User: The target is a protein with a type IV Mrr restriction endonuclease domain. Where does an 87-residue minibinder sit on it?
Target sequence: MVNSRNKGAAFERFIVNKINNYFSSNNIDKRVKRNLDQYQEKGQADIYLDNFAIECKRYKAGSNMPRNNWWTQTLESAGDKYIPILIWKYDRQKIQCIVPAWLVSDVPRSNKITMMCPLTDLCENMDEILQKAHGC
Starting binder: RKKFRLYIEIDGGGEEISFMADVEFEEPDGDNGKISPDDEELVIDVFVKAIRQAKRNGLYEEVEELKAFLGSMFPDSERVKAVIASQ

Predicted starting complex, target first:
């Protein structure tokens, strides 16, 4: 219980650092930071990037699947204003993401149909994903 | 040559019910690819299960969204046409 909160904050910092390192390495003039208001106000995402709201989950043990209600929580945090992204890590597993399928494939725009992929694959396509996010 | 896992959640009245399939995308020029033909039946199966669950739970807007999405992915599939036409 206490370890889960500490792991959660450390994971959020790791994700922020990974995103910012990607931006720096690719000469992208963007920077993200943890949303500290998440501890004061309910319904907020852990990280905001442009029009994305990113929810992070860090747990010790799990299957190769996200837990029930994680995507619904991510949708609630994103609301109507943001595009939802869920990122999670179980011990000794790759960091995984769920994103709306329309961000990574040529399919209709819906946040209820999603694709799961490793974080590294998402980062390799970051420019295209950011471009699609503006093409509403 | 990218691999993704299709993931769909249906509201179960307090707990979500999840449906998934592992899929590969073909490597097209310029854009994210389309789902590999080898995975078509697996994807249709996942959507059929999700649609059935949404109908069971009275989530008819979600049924229509799932049907429209599936039809966009496989517009020439006779199986998909039948699924879309079903009540």

Reply: The binder's first strand pairs with the target strand carrying T114, M115 and M116, while its second helix lies against target V107, P108, K112 and I113. All structures and binding effects here come from prediction, not from laboratory measurement. Each variant is built on and compared with the incumbent, the best design so far.

User: Predict the outcome of F4H with A68R on complex formation.

Reply: Complex formation is predicted to be disfavoured, and no reliable pose emerges. F4, in the binder's first strand, rests on target V104, M115 and C117, while binder A68, in the second helix, has no lasting contact. Polar histidine may suit that greasy patch poorly, but either change could be responsible.

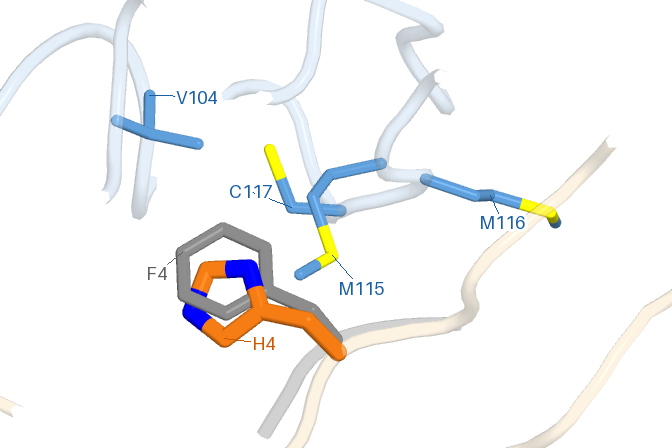
F4H near target V104, M115 and C117, with the old side chain gray, the new one orange and target residues blue. Here and below, any dashes link polar atoms that lie close in one sampled model; the text counts only contacts that most of the models share.

User: Does F25S sacrifice predicted binding strength?

Reply: Yes, predicted strength drops, and the binder's placement becomes uncertain. F25, in its second strand, lies against target S105 and M115. Small, polar serine probably removes hydrophobic bulk that supports the interface or the binder's own fold.

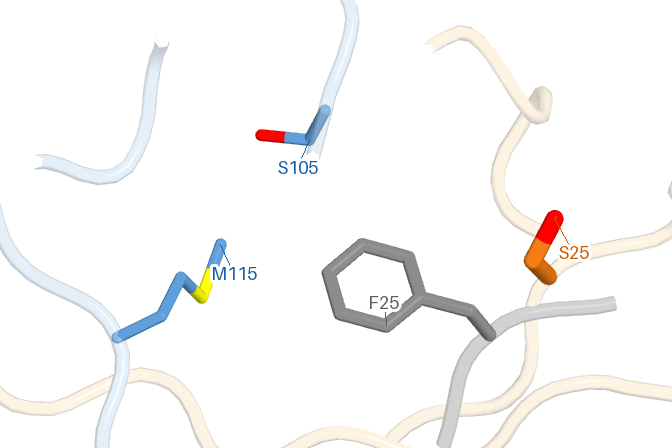
F25S beside target S105 and M115.

User: True or false: with A68N, the binder is no longer predicted to bind as well as the incumbent.

Reply: False; it is predicted to bind about as well. Neither alanine nor asparagine touches the target consistently from this helix position, which plausibly explains the indifference. The starting design stays.

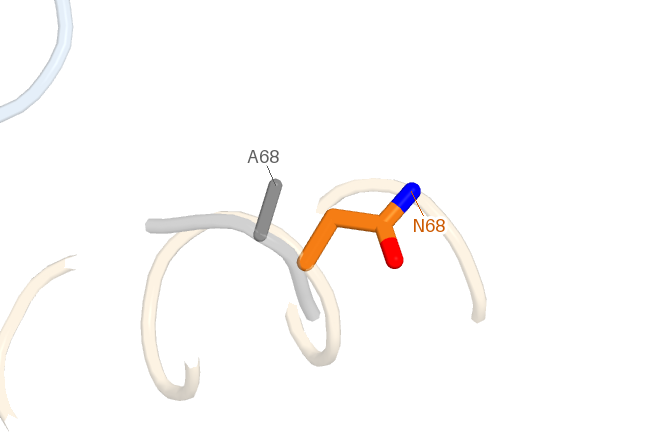
A68N, with no target residue close enough to draw.

User: Is the L6I and E16D variant expected to bind less well?

Reply: Yes, weaker binding is predicted, with no dependable pose. Binder L6, in the first strand, contacts target M115, and binder E16, in the second, hydrogen-bonds to target T72. Isoleucine branches closer to the backbone and aspartate has less reach, so either could spoil the fit.

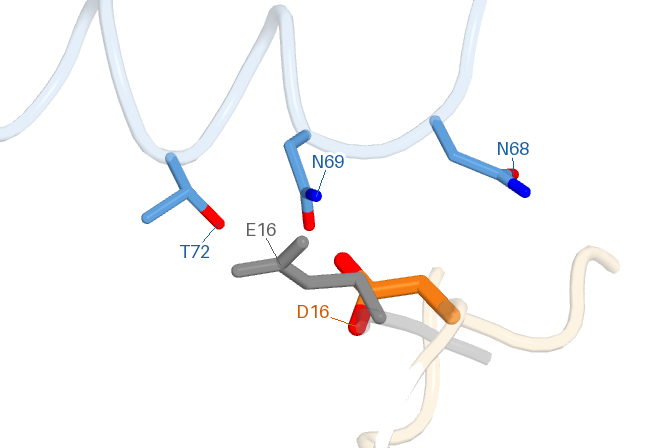
E16D near target N68, N69 and T72.

User: What do F4V and Y7L together do to complex formation?

Reply: They are predicted to leave it about the same, so neither is kept. Binder V4 only grazes target M115, M116 and C117. In the same strand, L7 keeps tyrosine's contacts with target M65 and I98 and the backbone pairing with T114, but loses P66 and M116. New polar links, including a salt bridge from binder K2 to target E124, may offset the lost packing.

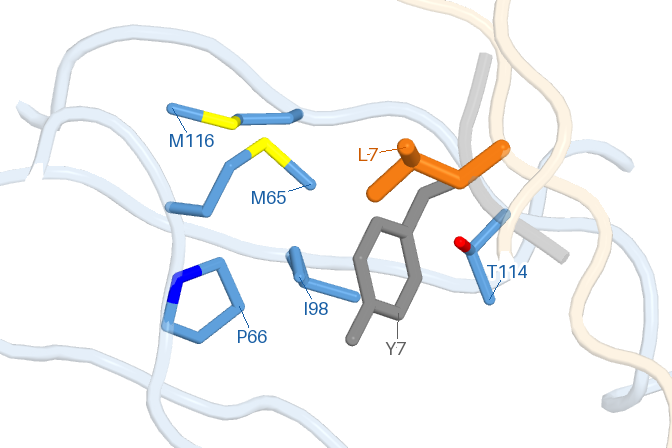
Y7L among target M65, P66, I98, T114 and M116.

User: Does F69H cost predicted binding strength?

Reply: Yes, the model predicts a loss and cannot place the binder with confidence. F69 reaches from the binder's second helix to target V107, P108 and I113. Histidine keeps a ring but is smaller and more polar, probably a poor match for these nonpolar partners.

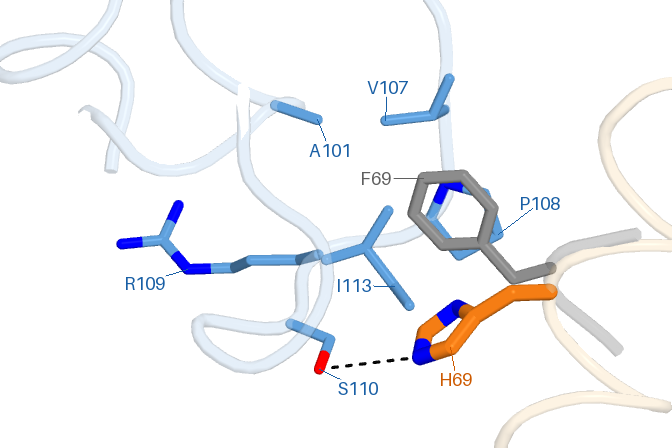
F69H facing target V107, P108 and I113.

User: True or false: with L6V, the binder falls short of the incumbent.

Reply: True, it is predicted to bind less well, without a convincing pose. Valine is shorter than the leucine that meets target M115. Like isoleucine in the earlier pair, it also branches at the beta carbon, suggesting that leucine's shape matters here.

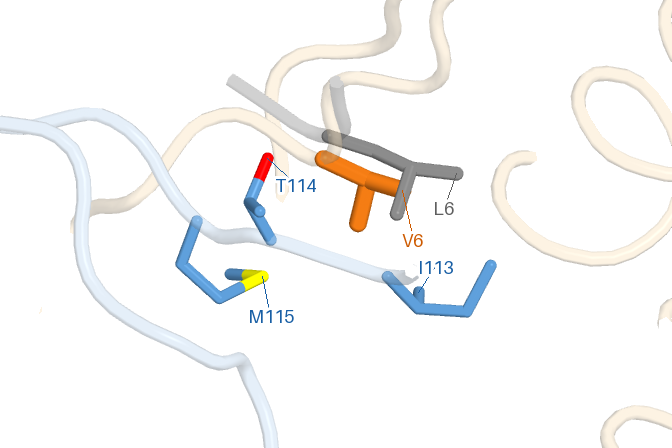
L6V beside target I113, T114 and M115.

User: Would the Y7R variant be expected to bind less well?

Reply: No; far better binding is predicted, and it becomes the incumbent. Binder R7 keeps the backbone hydrogen bonds to target T114 and the contact with I98, but gives up M65, P66 and M116. Binder L6 now also reaches target I113. A flexible side chain may let the strands settle together better, though no new salt bridge appears and the contacts do not explain so large a gain.

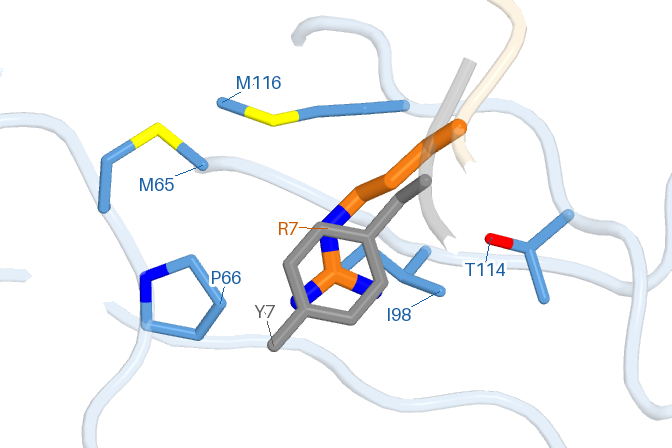
Y7R among target M65, P66, I98, T114 and M116.

User: Predict how L66F affects complex formation.

Reply: It is predicted to be essentially unaffected, so leucine stays. In the binder's second helix, L66 only brushes target I113, whereas phenylalanine presses against both K112 and I113. Binder E65 gains a hydrogen bond to target S110, but binder L6 loses I113, so the gains and loss may cancel.

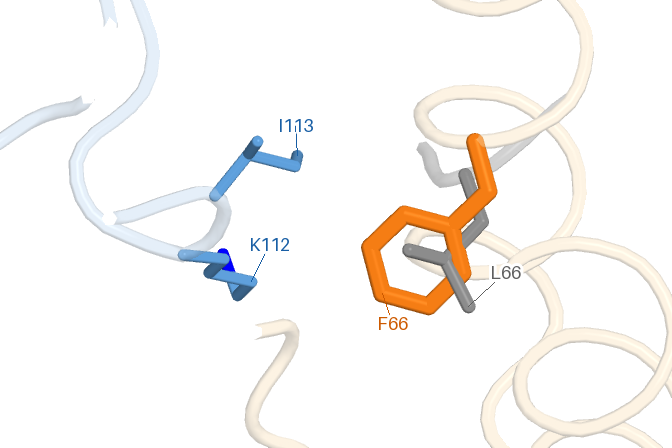
L66F next to target K112 and I113.

User: Is predicted binding strength sacrificed with K34L?

Reply: Yes, predicted strength falls. Binder K34, in a loop, lies against target D106, which leucine hardly reaches. Binder N32 also loses target V104 and S105, and binder L6 loses I113. A long, positive side chain probably suits the acidic neighbour and helps seat the loop.

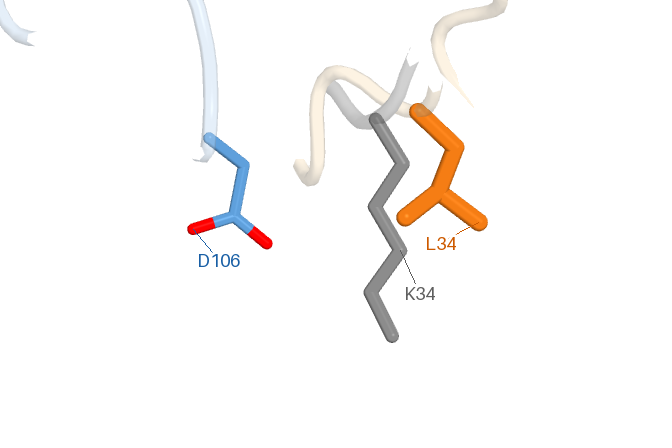
K34L beside target D106.

User: True or false: with F25L, the binder falls behind the incumbent.

Reply: False; it is predicted to bind far better and takes over as incumbent, carrying R7 along. Binder L25 keeps the contact with target S105 and drops M115, so added contacts are not the explanation. Given the serine result, this position seems to need hydrophobic bulk, with leucine perhaps fitting more easily than a rigid ring.

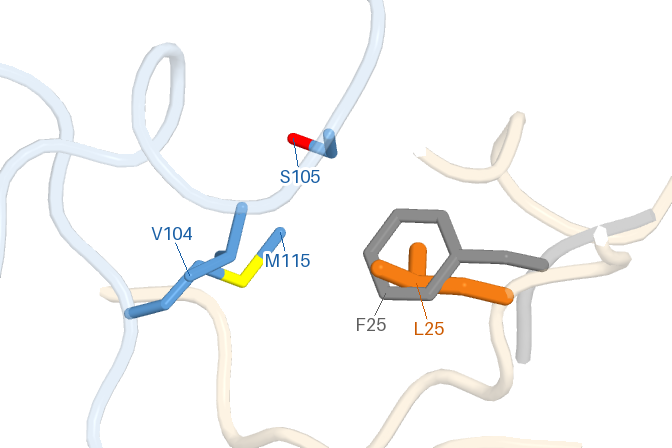
F25L near target V104, S105 and M115.

User: Is weaker binding predicted for the N32Q variant?

Reply: No, comparable binding is expected, and asparagine stays. This binder loop residue touches target V104, S105 and K132. The longer glutamine trades V104 for D106 and E128 and hydrogen-bonds to K132. Either amide appears to suit this largely polar rim.

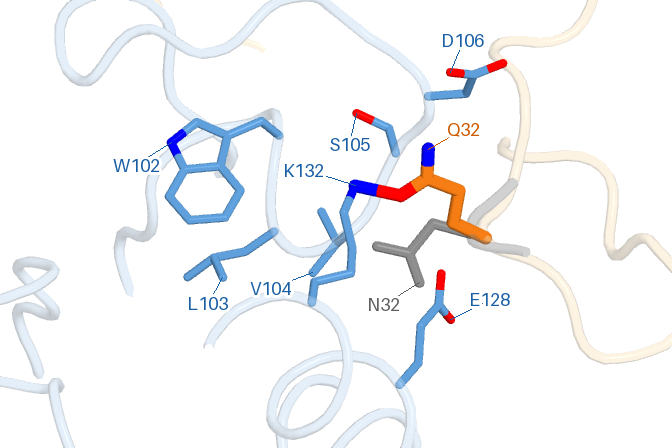
N32Q among target V104, S105, D106, E128 and K132.

User: What outcome do R7Y and S72A have on complex formation?

Reply: It is predicted to be strongly disfavoured. Binder Y7 regains target M65, P66 and M116, yet binder L6 loses I113 and binder N32 loses V104. In the binder's second helix, A72 touches target P108 just as serine does. Since Y7R alone brings a large predicted gain, reversing it is the likelier cause, although S72A is not tested separately.

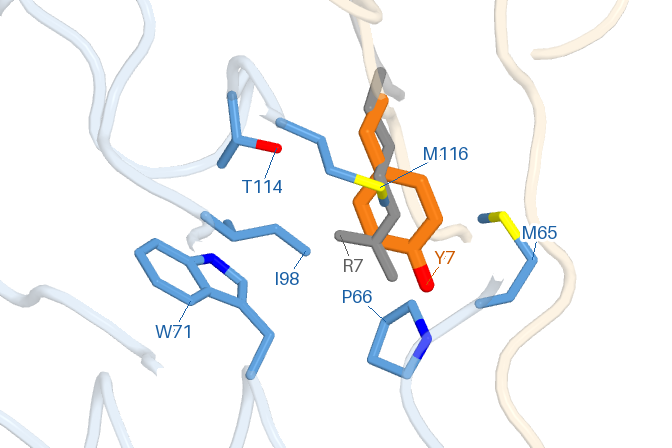
R7Y among target M65, P66, I98, T114 and M116.

User: Do F4Y and E9Q together sacrifice predicted binding strength?

Reply: No, predicted strength improves, and both join the incumbent. Binder Y4 covers target V104, M115 and C117 as phenylalanine does. Further along that strand, E9 only skims target W71 and K112, whereas neutral Q9 rests on W71 and hydrogen-bonds to T72.

Binder E16 also gains a hydrogen bond to target T72. Near target E128, binder K2 loses a salt bridge, but binder E27 escapes a like-charge encounter. The contacts of Q9 are suggestive, though the credit belongs to the pair.

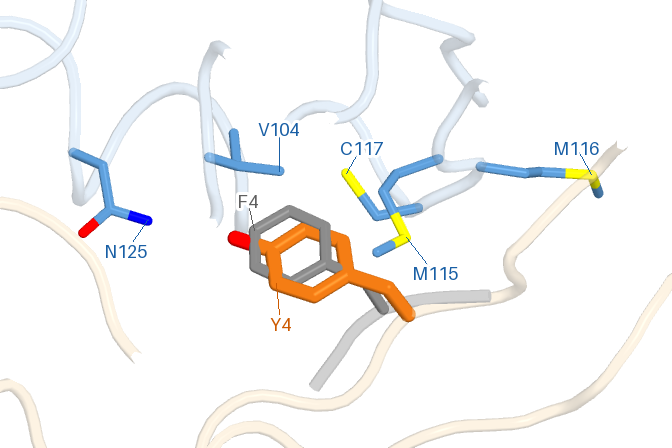
F4Y against target V104, M115 and C117.

User: True or false: with M73L, the binder is no longer predicted to bind as well.

Reply: False; predicted binding is about equal, so methionine stays. Both side chains reach target V107 from the binder's second helix, suggesting that either hydrophobic shape serves. Binder N32 loses target V104 and binder S72 loses P108, at no evident cost.

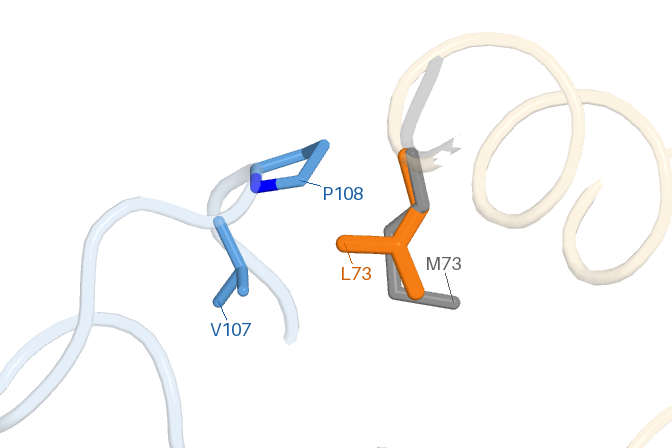
M73L beside target V107 and P108.

User: Would the I8Q and F69V variant be expected to bind less well?

Reply: Yes, far weaker binding is predicted, and no trustworthy pose remains. Binder I8, in the first strand, contacts target I113, while binder F69 spans V107, P108, S110 and I113. Making one polar and the other small probably strips hydrophobic cover from I113, though their shares cannot be separated.

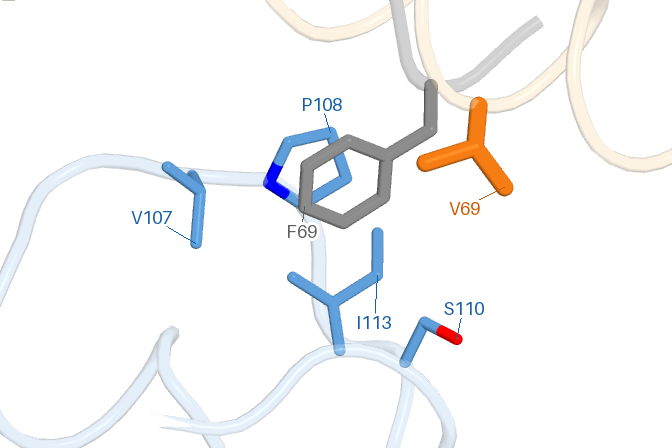
F69V facing target V107, P108, S110 and I113.

User: Which design comes out best?

Reply: The one carrying F4Y, Y7R, E9Q and F25L, which is predicted to bind far better than the start, through a confidently modelled interface.
Final binder: RKKYRLRIQIDGGGEEISFMADVELEEPDGDNGKISPDDEELVIDVFVKAIRQAKRNGLYEEVEELKAFLGSMFPDSERVKAVIASQ

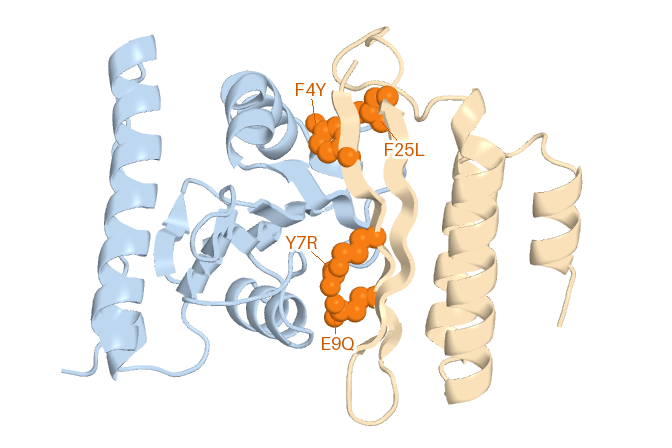
The final complex, with the target pale blue, the binder pale orange and side chains that differ from the start as orange spheres.

User: What does this target want from a binder?

Reply: The predictions favour a strand whose backbone pairs with target T114 and M116, flanked by hydrophobic side chains. On the binder, that means an aromatic ring at 4 over target V104, M115 and C117, leucine at 6, and phenylalanine at 69 against target V107, P108 and I113. Isoleucine at 8 probably helps too.

The clearest predicted gains come from arginine at binder position 7 and leucine at 25, each touching fewer target residues than the ring it replaces. At the edges, the predictions favour binder K34 beside target D106 and, in combination with Y4, binder Q9 at target W71 and T72. Binder positions 32, 66, 68 and 73 tolerate the individual changes made there.

The predictions argue against serine at binder position 25, histidine at 69, valine at 6 and leucine at 34, and against assuming that more contacts mean stronger predicted binding.